Biochemist: The target is barrier-to-autointegration factor from bdelloid rotifers: MSSTTSQKFRDFTSEPLKDKQLNEVPGLGPKLASNLEQSGITKAYELLGIYLTLLKNKEYFELWIRDNAGANRHQAKQCADSIDAFCSQFL

The starting nanobody, numbered sequentially along its chain, is: DVQLVESGGGSVQAGGSLRLSCAASGRTSSIWHMAWFRQAPGKEREFVVAISWSSGDTSYADSVKGRFTISVDNAKDTVYLQMNSLKPEDTAVYYCAALVKLGGGGGAEFYWGLGTQVTVSS

The two are predicted to dock like this:
């Protein structure tokens, strides 16, 4: 885990989600965020909604992110890990 | 709506194989993913595997990786679960699930089959 990803991960998982944008989610860069926006997802809390719809299944969420955003396996894992850790901290 | 009918469950000795089928009908063009979940007595329902309806990409639970393989036949709107090297711990009711995309906002809803029993004896 890189120091940039580690800081972004720590920031994302240590505070309330509020209206955070997609680019604040670990693993989501501009291209992936743009892809999600084209499918109607603009906020981090909408990703949380997807994760909950998938019954908090981290591995299933990884598939969803690869499928819906075009993420590679590393990016999908980063995103899933951050959402899962957020849920463990606050849900 | 989407309707799902599972088949192929049964009893087998440890080390054996079974193949489950799940036939989808109804608004199958709205299906985004197909998945298998399982539930053993006294336990919560557990994710097994999902497959993207359009891309064929998959994700497996760690406990079944290398032993189970999901596949689709889009012409028949049917998914299969090939289960090899079965263990007593795989004993459960296996449920087929379809994740159907709702309009807008990335929302989705699961539709569930009634399940098929798989029993693996030692």
């Amino acid at each position: 885990m890189s120091s940039t990803t580690s800081q972004k991960f720590r920031d994302f998982t240590s505070e309330p989600l509020k209206d955070k944008q997609l680019n604040e989610v670990p693993g989501l860069g501009p291209k992936l965020a743009s892809n999600l926006e084209q499918s109607g997802i603009t906020k981090a809390y909408e990703l949380l909604g997807i994760y909950l719809t998938l019954l908090k299944n981290k591995e299933y969420f990884e598939l969803w992110i690869r499928d819906n955003a075009g993420a590679n396996r590393h990016q999908a894992k980063q995103c899933a890990d951050s959402i899962d850790a957020f849920c463990s901290q606050f849900l | 709506d989407v309707q799902l009918v599972e088949s192929g469950g049964g009893s087998v000795q440890a080390g054996g194989s079974l193949r489950l089928s799940c036939a989808a009908s109804g608004r199958t063009s709205s299906i985004w993913h197909m998945a298998w979940f399982r539930q053993a007595p006294g336990k919560e329902r557990e994710f097994v595997v999902a497959i993207s309806w359009s891309s064929g990409d998959t994700s497996y639970a760690d406990s079944v990786k290398g032993r189970f393989t999901i596949s689709v036949d889009n012409a028949k709107d049917t998914v299969y679960l090939q289960m090899n090297s079965l263990k007593p711990e795989d004993t459960a009711v296996y449920y087929c699930a379809a994740l159907v995309k709702l309009g807008g906002g990335g929302g989705a809803e699961f539709y569930w089959g009634l399940g098929t029993q798989v029993t693996v004896s030692s």

How does it sit?

Structural biologist: All structures and outcomes here are computed predictions, not assay measurements. The nanobody lies against a mostly helical surface. Its CDR1 meets target Tyr60, Trp64 and Asp67, its CDR2 reaches Arg66 and Arg73, and its framework aromatics cover Leu55 and Tyr60. This design is the initial baseline.

Biochemist: The first candidate combines S52R, D57Q and T58W in CDR2.

Structural biologist: Binder Ser52 hydrogen-bonds to target Asp67, Asp57 forms salt bridges with target Arg66 and Arg73, and Thr58's backbone bonds to Arg66. The candidate ranks far worse, with no reliable pose. Lost charge pairing or added bulk could be responsible.

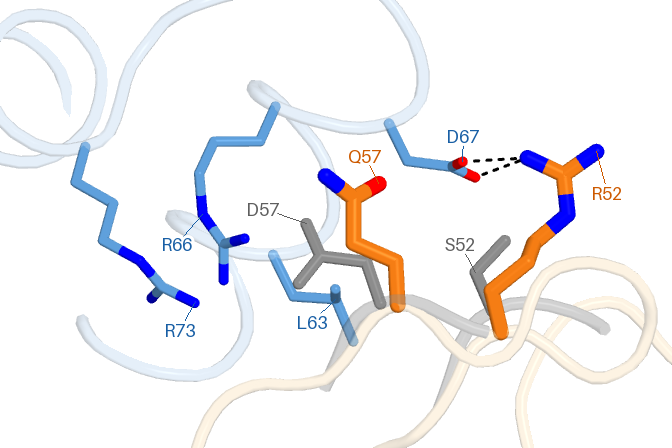
D57Q and S52R near target Leu63, Arg66, Asp67 and Arg73, with old side chains gray, new ones orange and target residues blue. The close-ups each come from a single predicted structure, whose polar contacts are dashed; the text follows the consensus of the predictions, so the two can differ.

Biochemist: What about S55P with L99P?

Structural biologist: Ser55 in CDR2 grazes target Asp67, while Leu99 in CDR3 grazes target Thr53, Leu54 and Tyr60. The pair is predicted to weaken binding. Pro99 rests on Tyr60, but binder His33 loses its hydrogen bond there. Either proline may constrain its loop unfavorably.

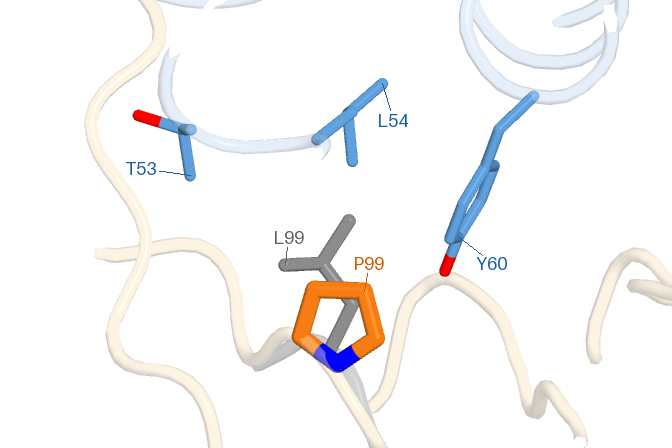
L99P beside target Thr53, Leu54 and Tyr60.

Biochemist: And H33L alone, in CDR1?

Structural biologist: His33 hydrogen-bonds to target Tyr60 and Asp67 and lies against Tyr60 and Trp64. Leucine is predicted to be severely damaging, leaving no dependable pose. Branched and nonpolar, it probably replaces neither the flat ring nor its bonds.

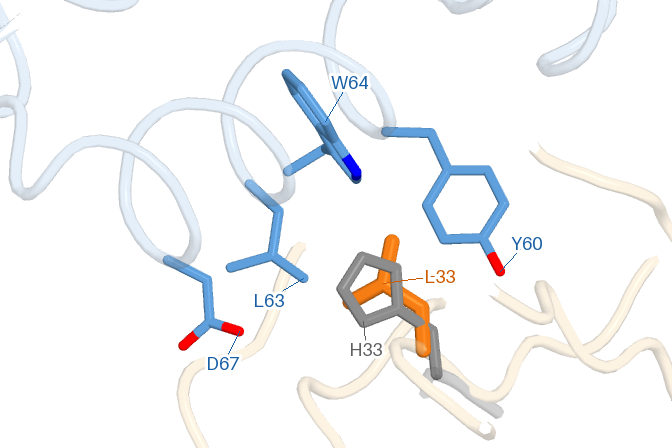
H33L among target Tyr60, Leu63, Trp64 and Asp67.

Biochemist: Suppose H33N comes with S52R?

Structural biologist: Both original residues hydrogen-bond to target Asp67. This candidate underperforms badly in silico, and its placement is uncertain. Asparagine lacks a ring and arginine may crowd the site, but their effects cannot be separated.

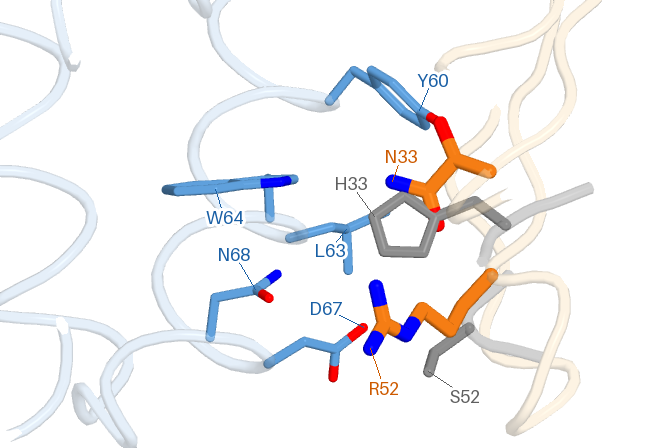
H33N and S52R near target Tyr60, Trp64 and Asp67.

Biochemist: How do A50S, I51K and S52T fare in CDR2?

Structural biologist: Ala50 sits against target Tyr60, Ile51 skims target Leu63, and Ser52 bonds to Asp67. Predicted binding is far worse, without a trustworthy pose. Lysine might disturb the fold, or the other mutations might spoil a close fit.

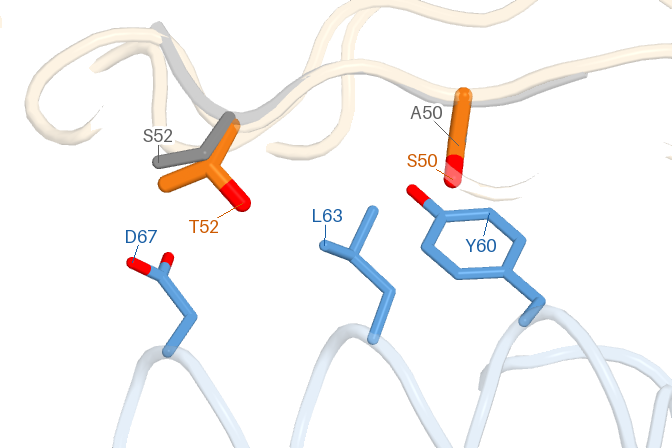
S52T and A50S, laid onto the earlier pose, near target Tyr60, Leu63 and Asp67.

Biochemist: What does I51F do alone?

Structural biologist: Ile51 only brushes target Leu63. The mutation is predicted to be tolerated, with no clear gain, so the baseline stays. Phenylalanine is equally peripheral, suggesting little role in recognition, although binder Ser54 gains a hydrogen bond to target Asp67.

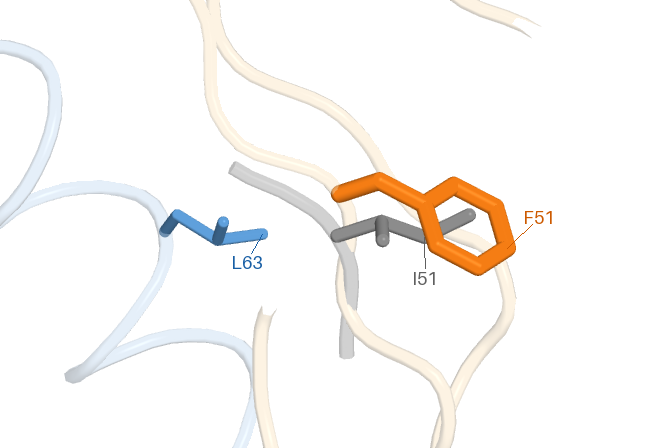
I51F beside target Leu63.

Biochemist: And L99T?

Structural biologist: Leu99 lightly touches target Thr53, Leu54 and Tyr60. Threonine ranks about the same and is not kept. It hydrogen-bonds to Tyr60, and binder Lys101 bonds to target Asn68, but packing on target Trp64 and Leu63 diminishes, perhaps cancelling the gains.

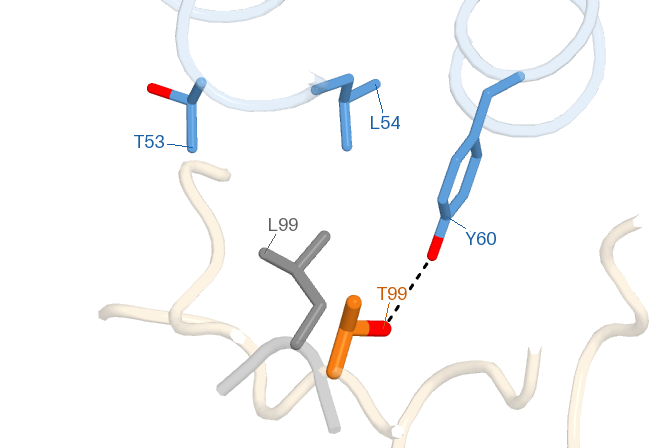
L99T near target Thr53, Leu54 and Tyr60.

Biochemist: What happens with S54R and F110Q?

Structural biologist: Ser54 in CDR2 has no lasting contact, while Phe110 in CDR3 leans on target Leu54, Leu55 and Tyr60. The pair is predicted to strengthen binding and becomes the baseline. Arg54 makes no stable contact and Gln110 only light ones. Binder His33 gains packing on target Leu63 but loses its Tyr60 bond, and Ala35 meets Tyr60. These shifts do not clearly explain the gain.

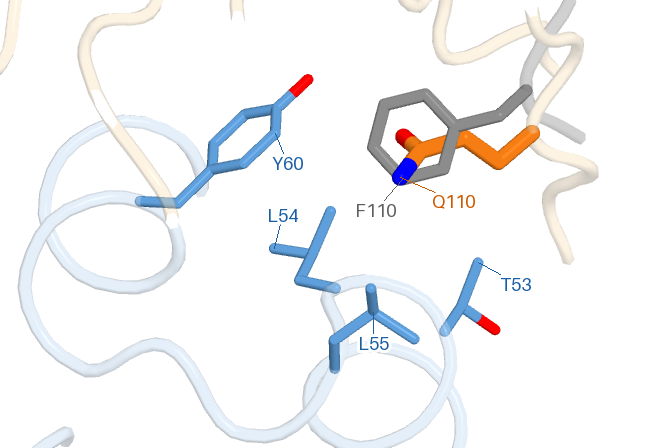
F110Q near target Thr53, Leu54, Leu55 and Tyr60.

Biochemist: How about D57T with S59D?

Structural biologist: Asp57 pairs with target Arg66 and Arg73, while Ser59 bonds to target Glu59's backbone. The candidate ranks much worse. Asp59 forms a salt bridge with Arg66, but the original bridges and backbone bond vanish, as does binder Thr58's bond to Arg66. The acid's exact position seems to matter.

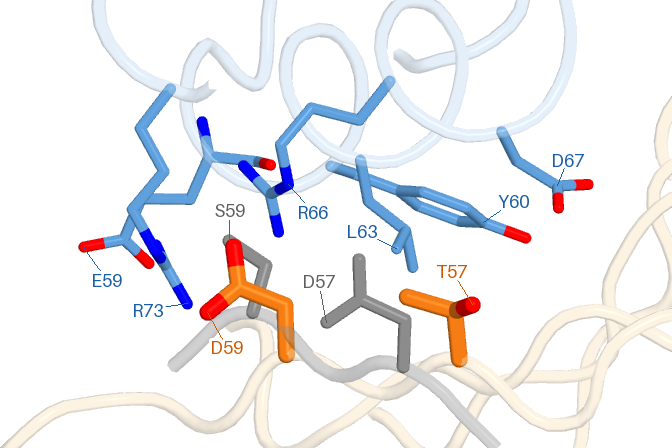
S59D and D57T near target Glu59, Arg66 and Arg73.

Biochemist: Consider H33F with G106F and G107V in CDR3.

Structural biologist: His33 contacts target Tyr60, Leu63 and Trp64 and bonds to Asp67. The glycines skim target Ile50, with Gly106 also near Ser39, Gly40 and Ile41. This combination outperforms the baseline in silico and replaces it. Phe33 keeps the packing without the bond, while Phe106 and Val107 graze target Thr53. Binder Ser55 now bonds to Asp67, though framework packing on Tyr60 recedes. A nonpolar ring plausibly suits this hydrophobic patch, but the mutations share the credit.

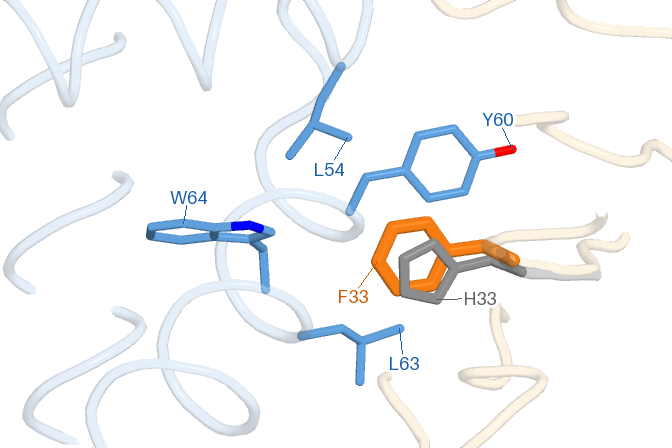
H33F, with the old binder laid onto the new pose, among target Leu54, Tyr60, Leu63 and Trp64.

Biochemist: What of T58Y, A97W and F106Y?

Structural biologist: Thr58's backbone bonds to target Arg66 and Arg73. In CDR3, Ala97 brushes target Tyr60 and Phe106 brushes Thr53. The set is predicted to be highly damaging, and no convincing pose emerges. Every side chain grows, so crowding is plausible.

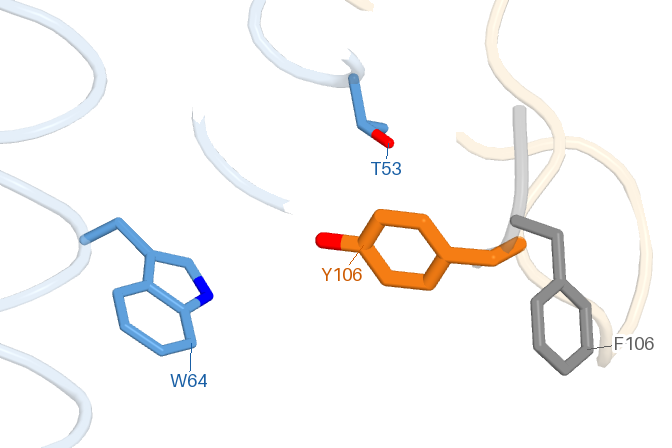
F106Y, laid onto the earlier pose, near target Thr53 and Trp64.

Biochemist: And I51D with S52A?

Structural biologist: Ile51 skims target Leu63, and Ser52 bonds to target Asp67. The candidate is predicted to bind worse. Asp51 stays peripheral, and Ala52 has no hydroxyl to make that bond. Its loss may matter, as may putting a charge at a hydrophobic position.

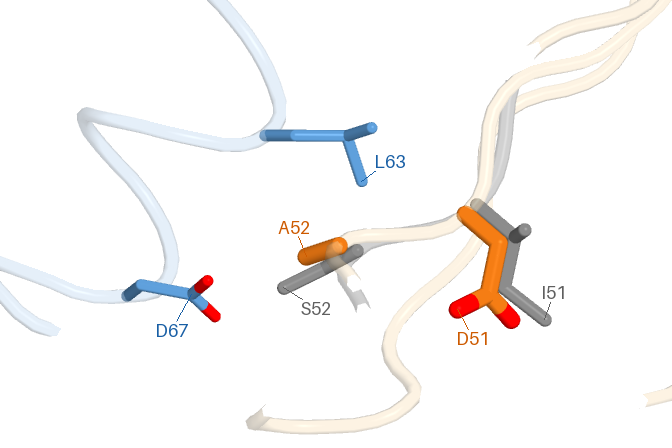
S52A and I51D near target Leu63 and Asp67.

Biochemist: What does L99N do?

Structural biologist: In this baseline, Leu99 rests against target Leu54, Leu55 and Tyr60. Asparagine is predicted to be advantageous and is carried forward. It hydrogen-bonds to Tyr60, while binder Trp32 shifts from target Thr53 and Leu54 toward Asp67 and Asn68. Threonine bonded to Tyr60 without benefit in an earlier background, so geometry or context probably matters too.

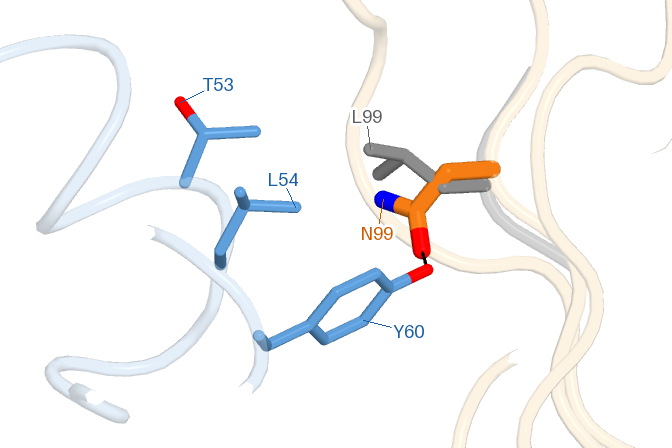
L99N, with the old binder laid onto the new pose, near target Thr53, Leu54 and Tyr60.

Biochemist: Take W32H, S59N and Q110I together.

Structural biologist: Trp32 covers target Trp64 and Asn68 and bonds to Asp67. Ser59 bonds to target Glu59 and Arg66, and Gln110 to target Thr53's backbone. Together these mutations are predicted to weaken binding sharply. His32 keeps the bond but loses the packing, Asn59 trades Arg66 for Arg73, and Ile110 cannot make the Thr53 bond. Binder Arg54 also loses the salt bridge it has acquired with Asp67. Several losses probably add up.

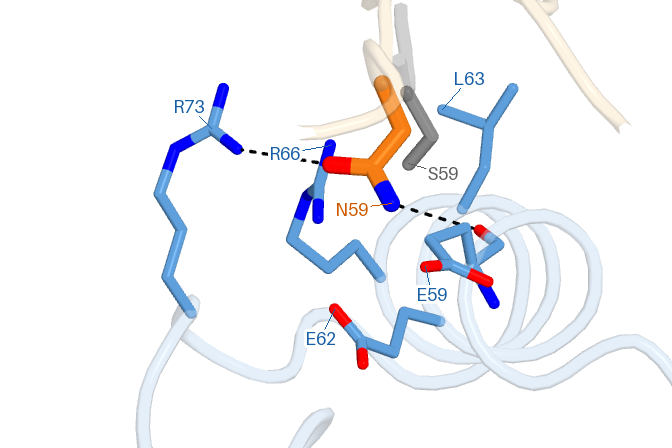
S59N near target Glu59, Arg66 and Arg73.

Biochemist: How do F33Y, D57T and F106I compare?

Structural biologist: Phe33 nestles among target Tyr60, Leu63, Trp64 and Asp67. Asp57 pairs with the target arginines, and Phe106 now lies on target Gly40 and Ile41. The candidate ranks far worse. Tyr33 adds hydrogen bonds to target Asp67 and Asn68, but Thr57 forfeits the salt bridges and Ile106 loses steady contact, which may outweigh them.

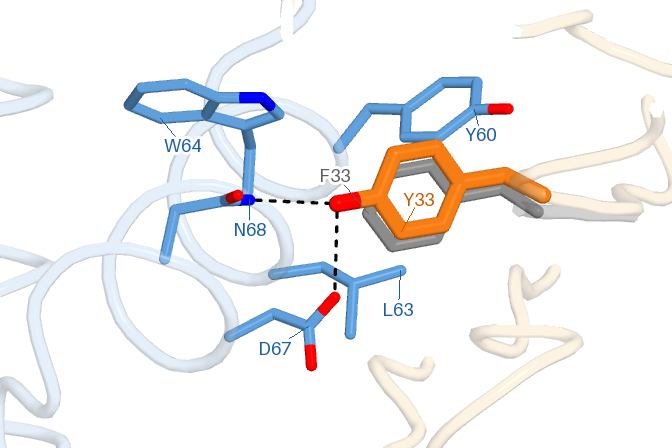
F33Y among target Tyr60, Trp64, Asp67 and Asn68.

Biochemist: And F33Y with S52G?

Structural biologist: Phe33 occupies that same patch, and Ser52 bonds to target Asp67. This pair underperforms heavily in silico. Tyr33 again bonds to Asp67 and Asn68, but Gly52 loses the serine's bond, and binder Trp32 loses its hold on Trp64, Asp67 and Asn68. The tyrosine hydroxyl may displace Trp32, though glycine could also loosen CDR2.

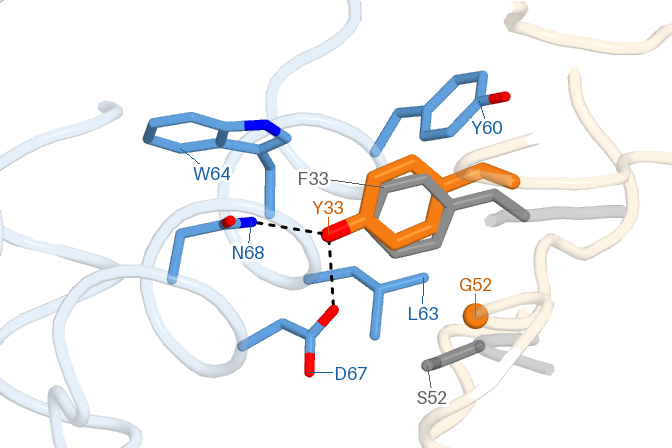
F33Y and S52G near target Trp64, Asp67 and Asn68.

Biochemist: Which design is best overall?

Structural biologist: The one carrying H33F, S54R, L99N, G106F, G107V and F110Q. It ranks far better than the start, with a confidently predicted interface: DVQLVESGGGSVQAGGSLRLSCAASGRTSSIWFMAWFRQAPGKEREFVVAISWRSGDTSYADSVKGRFTISVDNAKDTVYLQMNSLKPEDTAVYYCAANVKLGGGFVAEQYWGLGTQVTVSS

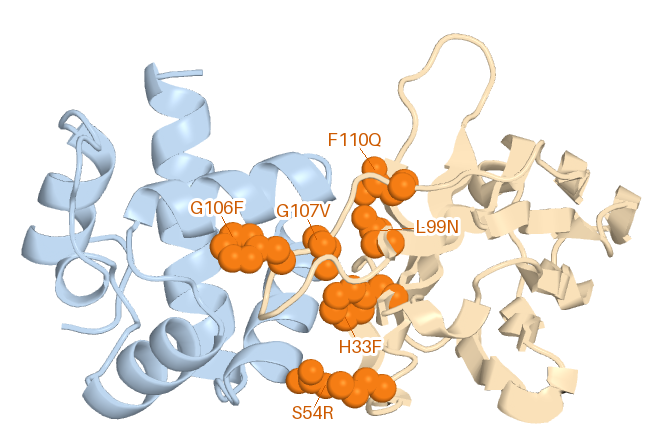
The final complex, with the target pale blue, the binder pale orange and side chains differing from the start as orange spheres.

Biochemist: So what does this target want from a binder?

Structural biologist: The predictions favor aromatic cover for target Tyr60, Leu63 and Trp64, supplied by binder Phe33 and Trp32, with framework Phe37, Phe47 and Trp112 extending it across Tyr60 and Leu55. Small Ala35 and Ala50 fit against Tyr60, and Asn99 offers it a hydrogen bond.

Around that patch, they favor matched polar groups: binder Ser52, Arg54 and Ser55 for target Asp67, binder Asp57 for target Arg66 and Arg73, and binder Ser59 for target Glu59's backbone. At the edge, binder Phe106 and Val107 add hydrophobic packing, and Gln110 bonds to target Thr53's backbone.

They disfavor leucine at binder position 33. With less certainty, because those mutations come in combinations, they also disfavor tyrosine there, replacing Ser52 or Asp57, and bulky aromatics at position 58. An extra hydrogen bond seems of little use when established contacts are lost along with it.